# Shaping a minibinder against Minus agglutinin

The target is Minus agglutinin from Archangiaceae, and the sequence used here may represent a single domain of the protein.

Target sequence: MVDPNAQKQEESEAKPESSGSNRGPPAPLTLERRRPECEPRPVSHLGGDALHDWCADTFPPNYYPGKDVLVDGKRFDALQVGAPVLWEIKTDRFDTYTPFLRNRVISDQVEELRREREIAVACGYGFVVGVSSAAHRTVLLNEEPLLEIVLTGC

The site spans helices, strands and loops. A helical stretch of the target presents the nonpolar Phe100, Leu101 and Val105, along with Arg104 and the acidic Asp108, Glu111, Glu112 and Glu116. Its strands contribute Asp77, Glu88 and Lys90, while its loops supply Leu46, Asp49, Arg93 and Tyr97.

The binder is a 67-residue miniprotein with three helices, which at the outset cannot be placed reliably on the target.

Starting sequence: MSIREEAFRAFEIVARAMGLDDEEEIRRMFRSKVKRYGIDSEEALRAFMRKLRRWYEDYKEELEEEQ

All structures and all changes in binding described here are computed, and none has been checked by experiment. Each mutant is made from the best design so far, called the baseline, and is compared with it.

## The binder's three helices

The first mutant changes binder arginine 4 to lysine in helix 1 and lysine 35 to glutamate in helix 2. Neither original residue has assignable contacts. The mutant is inferior by the score, and the starting design remains the baseline. Its placement is also uncertain, so contacts cannot explain the result.

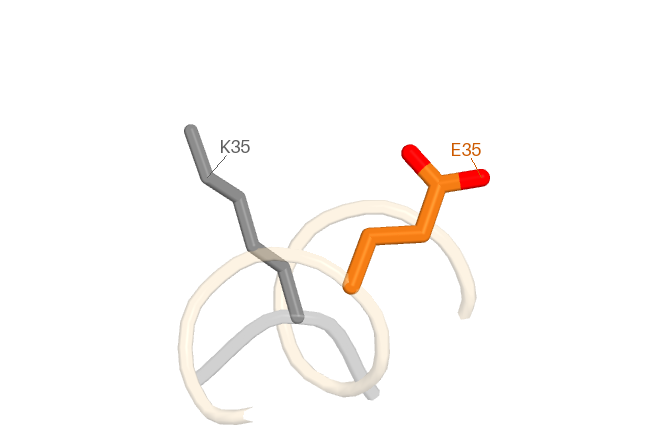
Lysine 35 to glutamate, with the old binder laid onto the new pose, the old side chain gray and the new one orange; target residues, blue in close-ups, are too distant to be drawn. The close-ups each come from a single predicted structure, whose polar contacts are dashed; the text counts only contacts that most of the models share.

The next mutant changes alanine 15 to leucine, methionine 29 to isoleucine and aspartate 58 to glutamate, one in each binder helix, again with no known starting contacts. Predicted binding is stronger, and this becomes the baseline. The binder now has a defined position: its Leu15 rests against target Leu101, its Ile29 meets target Tyr97, and its Glu58 touches target Phe100 while forming a salt bridge with target Arg104. Better nonpolar packing and a longer acidic side chain may both help, but their effects cannot be separated.

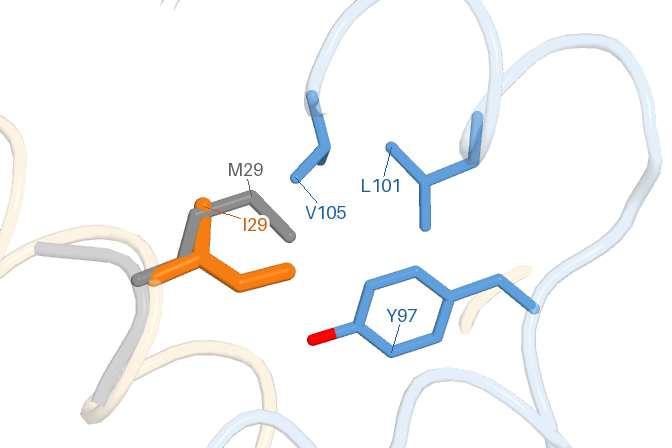
Methionine 29 to isoleucine, with target Tyr97, Leu101 and Val105.

Binder Leu20, in a loop, lies against target Leu101, and binder Arg31, in helix 2, touches target Asp49. Changing leucine 20 to arginine and arginine 31 to tyrosine makes predicted binding much weaker, so the baseline stands. The complex is no longer well defined. Placing a charge beside a nonpolar residue could be responsible, as could removing a positive charge beside an acidic one.

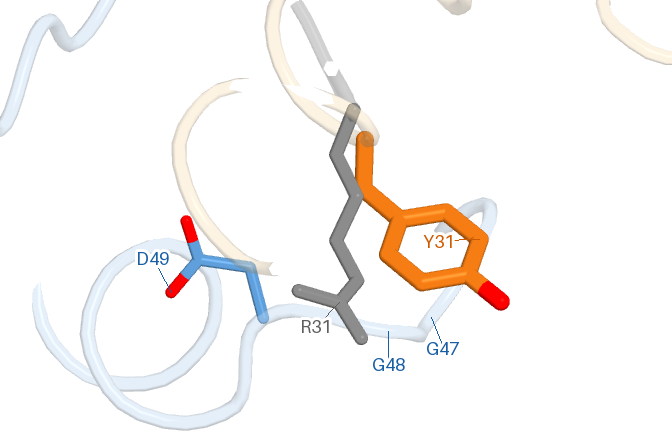
Arginine 31 to tyrosine, with target Gly47, Gly48 and Asp49.

## Helix 2 and the target's acidic surface

Binder Lys35 lies along target Leu46 and Arg75 and forms salt bridges with target Asp77 and Glu88. With the single substitution of lysine 35 to phenylalanine, predicted affinity decreases, and the mutant is set aside. The ring keeps only the contact with Leu46. Binder Arg36 also shifts, giving up its polar bonds to target Asp108 and Glu111 to pair with Asp77. The likely cost is the lysine's charge, since a ring can provide packing but cannot form salt bridges.

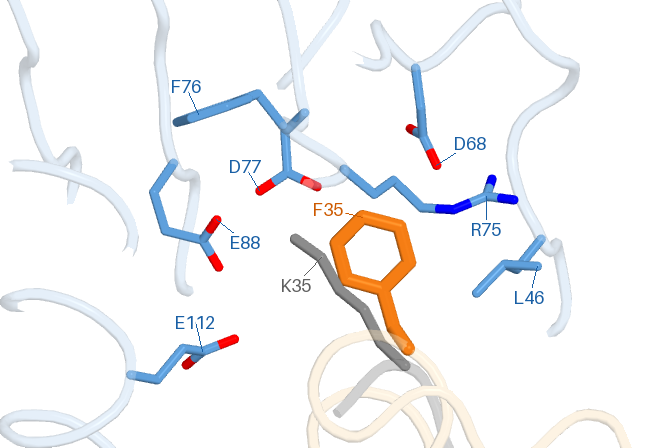
Lysine 35 to phenylalanine, with target residues including Leu46, Arg75, Asp77 and Glu88.

In the baseline, binder Arg36 forms salt bridges with target Asp108 and Glu111, and also leans on Asp108 and hydrogen bonds to its backbone. Changing arginine 36 to leucine gives a mutant that is superior by the score and is carried forward. Leucine retains only the packing against Asp108, but other contacts develop. Binder Ile29 reaches target Val105, and binder Lys35 gains a salt bridge with target Glu112 and a hydrogen bond to the backbone of target Arg75. The smaller residue probably lets helix 2 settle more favorably, which shows why a salt bridge must be judged together with its surroundings.

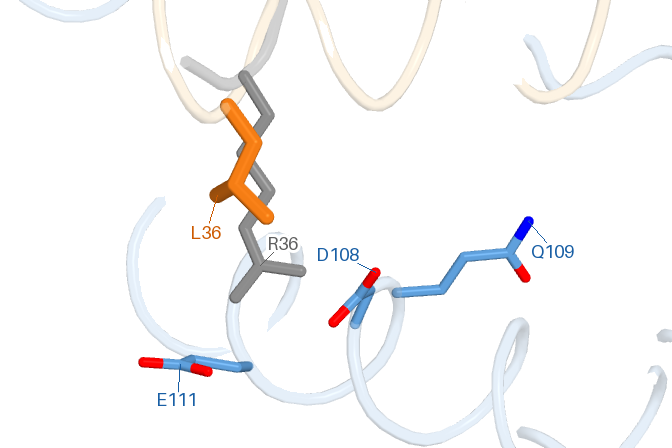
Arginine 36 to leucine, with target Asp108, Gln109 and Glu111.

Binder Lys35 now pairs with target Glu88, Glu112 and Glu116, whereas binder Arg27 only grazes target Gly48. A mutant combining arginine 27 to glycine with lysine 35 to valine is expected to be a much weaker binder and is not kept. It has no dependable placement. Loss of the lysine's salt bridges is a plausible cause, although glycine may also destabilize the helix.

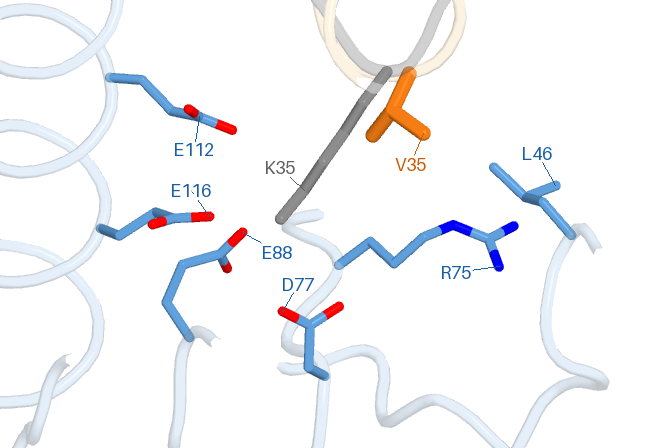
Lysine 35 to valine, with target Leu46, Arg75, Asp77, Glu88, Glu112 and Glu116.

Another mutant changes the same lysine 35 to asparagine, together with tyrosine 59 to leucine in helix 3, where the tyrosine contacts target Phe100. Predicted affinity decreases sharply, leaving the baseline in place. Again the binder lacks a clear position. Asparagine is polar but short and neutral, so the result fits a need for positive charge at position 35, though the lost aromatic ring may contribute.

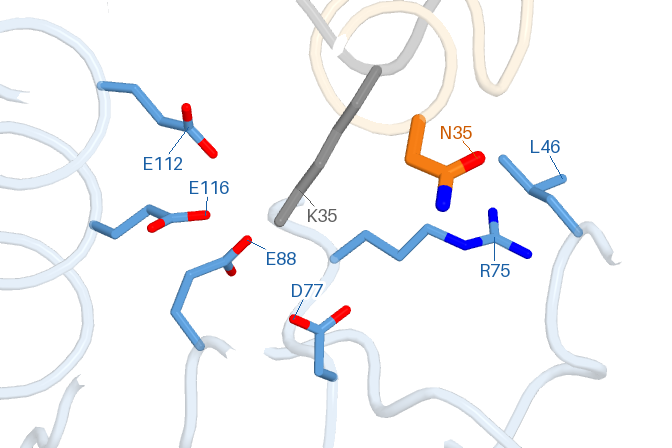
Lysine 35 to asparagine, with target Leu46, Arg75, Asp77, Glu88, Glu112 and Glu116.

## The target's loops and the surface around Phe100

Binder Arg28 forms a salt bridge with target Asp49 and a hydrogen bond with target Thr91, despite sitting near the like charge of target Arg93. Binder Arg31 bonds to the target's His52, Asp53 and Gly47 backbone, while binder Tyr37 just brushes target Asp108. Changing arginine 28 to glutamine, arginine 31 to leucine and tyrosine 37 to phenylalanine gives a mutant that is far inferior by the score and is discarded. No reliable complex emerges. The arginines had more contacts to lose, making them the likelier cause.

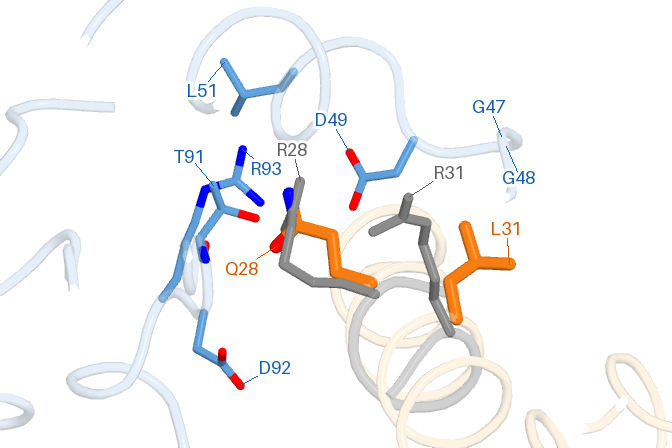
Arginine 28 to glutamine and arginine 31 to leucine, with target residues including Gly47, Asp49, Thr91 and Arg93.

The next mutant pairs methionine 18 to glutamine with arginine 28 to leucine. Binder Met18, in helix 1, rests on target Phe100, and binder Arg28 links target Asp49 and Thr91. Predicted binding is far weaker, and neither substitution is retained. The binder's position becomes uncertain. One substitution makes a nonpolar contact polar and the other removes a charged partner, so either could account for the loss.

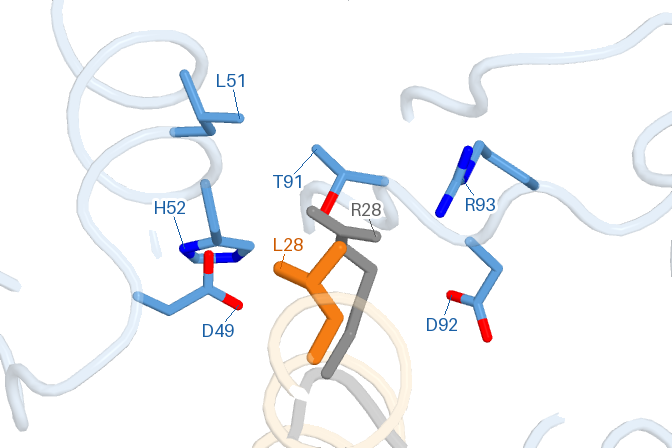
Arginine 28 to leucine, with target residues including Asp49, His52, Thr91 and Arg93.

In helix 3, binder Lys51 has no consistent target contact, while binder Glu62 touches target Phe100 and pairs with target Arg104. On changing lysine 51 to arginine and glutamate 62 to tyrosine, predicted affinity increases, and both substitutions enter the baseline. Arg51 likewise finds no partner. Tyr62 gives up the salt bridge but stays against Phe100, and binder Leu20 regains contact with target Leu101. An aromatic ring may cover the phenylalanine better than a carboxylate does, although this pair does not isolate the tyrosine's effect.

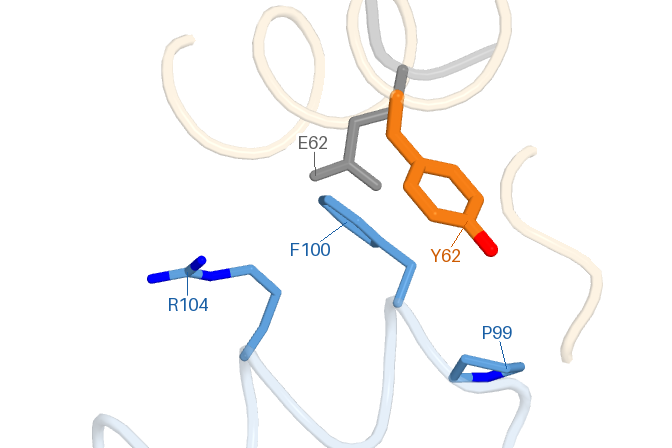
Glutamate 62 to tyrosine, with target Pro99, Phe100 and Arg104.

Binder Glu25, early in helix 2, forms a salt bridge with target Arg93 and hydrogen bonds to that residue's backbone and to target Tyr97. It also lies near the like charge of target Asp92. Binder Trp55, in helix 3, lies against target Arg104. A mutant with glutamate 25 to phenylalanine and tryptophan 55 to tyrosine is expected to be a far weaker binder, so the baseline holds. It cannot be positioned with confidence. Phenylalanine cannot reproduce the glutamate's polar bonds, and tyrosine offers less surface than tryptophan; both may matter.

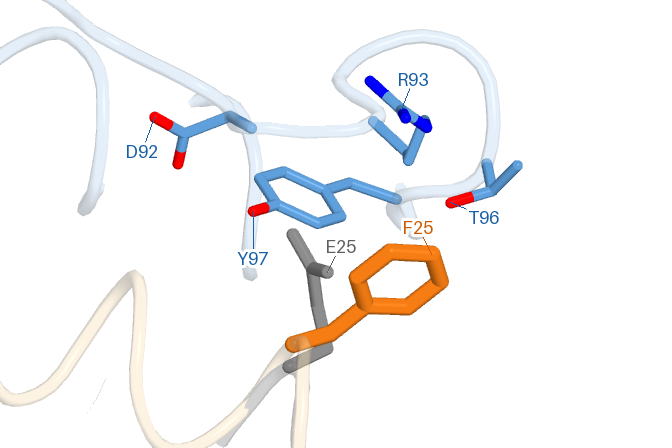
Glutamate 25 to phenylalanine, with target Asp92, Arg93, Thr96 and Tyr97.

A related mutant changes glutamate 25 to isoleucine, tryptophan 55 to glutamate and tyrosine 59 to methionine. These binder positions contact the target's Arg93 loop, Arg104 and Phe100, respectively. Predicted affinity decreases greatly, and the mutant is dropped. Its binding geometry is unresolved. The result again fits a role for the polar network of binder Glu25, but two aromatic residues are lost at the same time.

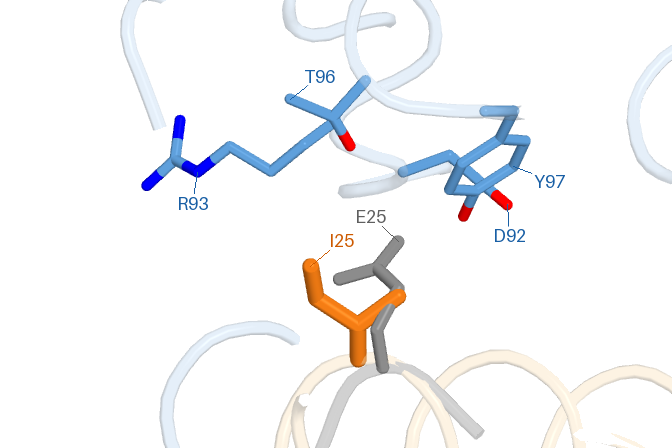
Glutamate 25 to isoleucine, with target Asp92, Arg93, Thr96 and Tyr97.

## The middle of helix 2 and the flanks of the interface

Neither binder Ser32, in helix 2, nor binder Ser41, in a loop, touches the target consistently. With serine 32 to aspartate and serine 41 to aspartate, predicted binding is stronger, and the mutant becomes the baseline. Binder Asp32 forms a salt bridge with target Lys90 and a hydrogen bond with target Gln109, while Asp41 makes no lasting contact. Binder Arg31 trades its bonds to target Gly47 and Asp53 for a salt bridge with target Asp77, and binder Leu36 reaches target Glu111. The new bonds of Asp32 plausibly outweigh repulsion from nearby target Asp92 and Glu112, though an indirect effect of Asp41 cannot be excluded.

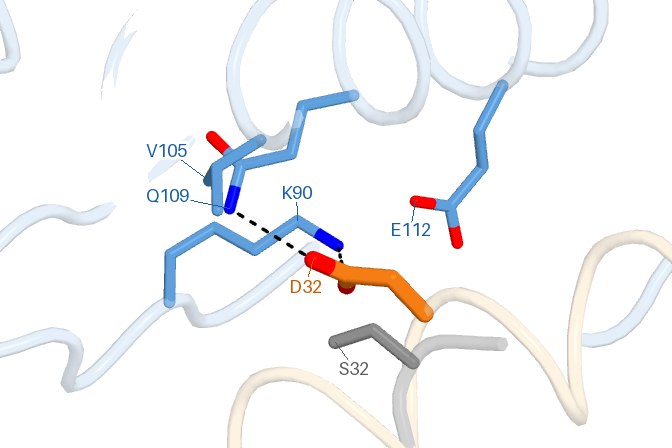
Serine 32 to aspartate, with target Lys90, Val105, Gln109 and Glu112.

The next substitution is methionine 18 to leucine alone, at the binder's helix 1 contact with target Phe100. The mutant is far inferior by the score, so methionine stays. Leucine still touches Phe100, and the contacts do not explain so large a change. Perhaps the flexible, unbranched methionine fits the ring more closely.

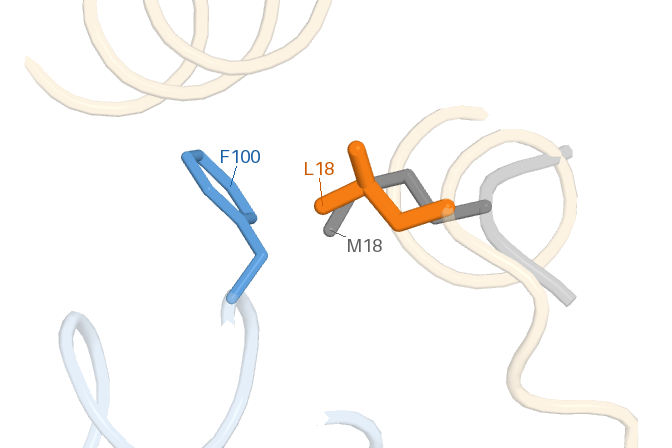
Methionine 18 to leucine, with target Phe100.

Binder Arg4 and Tyr37 make only glancing contact with target Leu46 and Asp108, respectively, and binder Asp21, in a loop, has no regular partner. Changing arginine 4 to lysine, aspartate 21 to serine and tyrosine 37 to phenylalanine makes predicted binding weaker, and the baseline is kept. Lys4 and Ser21 do not engage the target, while Phe37 still skims Asp108. Elsewhere, binder Arg31 loses its salt bridge with target Asp77, and binder Leu36 loses contact with target Glu111. The cost may therefore be indirect, through a shift in helix 2.

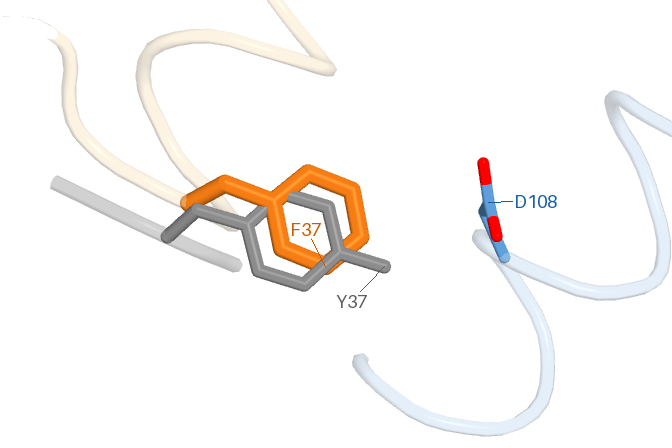
Tyrosine 37 to phenylalanine, with target Asp108.

Another mutant combines alanine 7 to glycine with methionine 18 to leucine in helix 1. Binder Ala7 has no stable target contact, and Met18 sits on target Phe100. Predicted affinity decreases, and the pair is not adopted. Gly7 has no partner, and Leu18 still meets Phe100. Binder Arg31 exchanges target Asp77 for the backbone of target Gly47, and binder Tyr37 gains a hydrogen bond to target Asp108. The direction agrees with a preference for methionine, but it is unclear why the loss is smaller than with leucine alone.

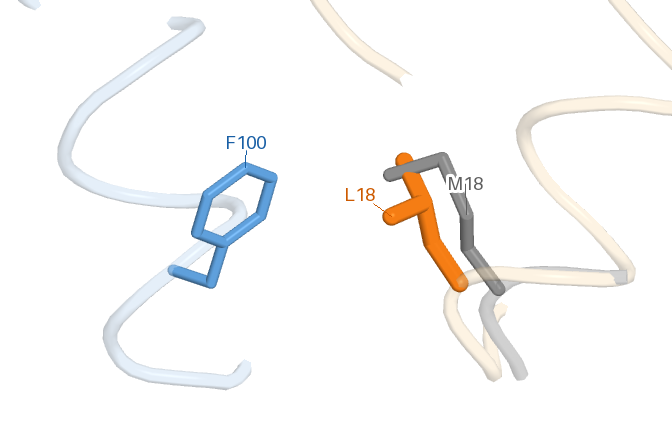
Methionine 18 to leucine, shown beside target Phe100.

Binder Ile13, in helix 1, and Lys60, in helix 3, both lack persistent target contacts. After changing isoleucine 13 to glutamate and lysine 60 to leucine, predicted binding is essentially unchanged, and the baseline is retained. Neither new residue engages the target, although binder Lys35 gains a backbone hydrogen bond with target Lys74. The pair is probably tolerated because both positions lie outside the interface.

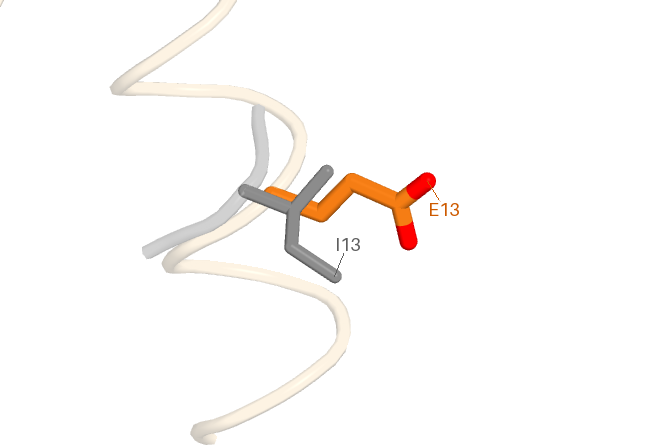
Isoleucine 13 to glutamate, with no target residue near enough to be drawn.

## The interface as a whole

The best design carries Leu15, Ile29, Asp32, Leu36, Asp41, Arg51, Glu58 and Tyr62 in place of the original residues. It is expected to be a much stronger binder than the starting design, and its interface is modelled with confidence.

Final sequence: MSIREEAFRAFEIVLRAMGLDDEEEIRRIFRDKVKLYGIDDEEALRAFMRRLRRWYEEYKEYLEEEQ

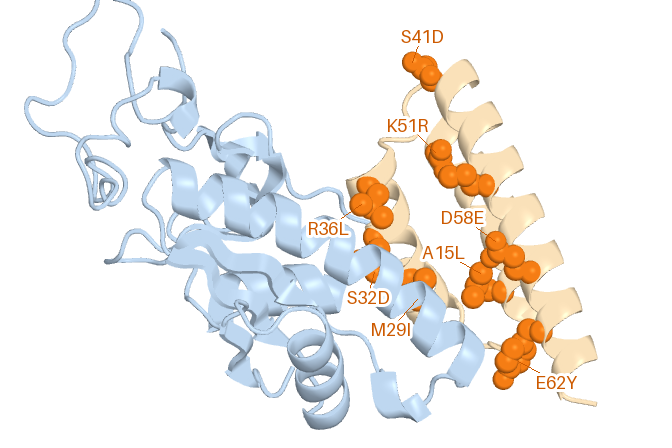
The final complex, with the target pale blue, the binder pale orange and the side chains that differ from the start shown as orange spheres.

The predictions favor a binder whose helix 2 matches the target's charges locally. The clearest case is binder Lys35, whose long, positive side chain reaches target Asp77, Glu88, Glu112 and Glu116. Arginines at binder positions 28 and 31 suit target Asp49, His52 and Asp77, while acidic residues at 25 and 32 suit target Arg93 and Lys90. Support for those four positions comes only from combined substitutions. At binder position 36, leucine is favored over arginine despite the acidic surroundings.

The predictions also favor covering the target's nonpolar patch. Binder Leu15 and Ile29 together meet target Tyr97, Leu101 and Val105, and binder Met18, Tyr59 and Tyr62 gather around target Phe100, with methionine preferred even to leucine at 18. Binder Trp55 and Glu58 offer target Arg104 a broad ring and an opposite charge.

The changes to avoid, by these predictions, are removing the positive charge at binder position 35, replacing Met18, and putting neutral side chains at 25, 28 or 31, especially while also altering the residues that cover the nonpolar patch.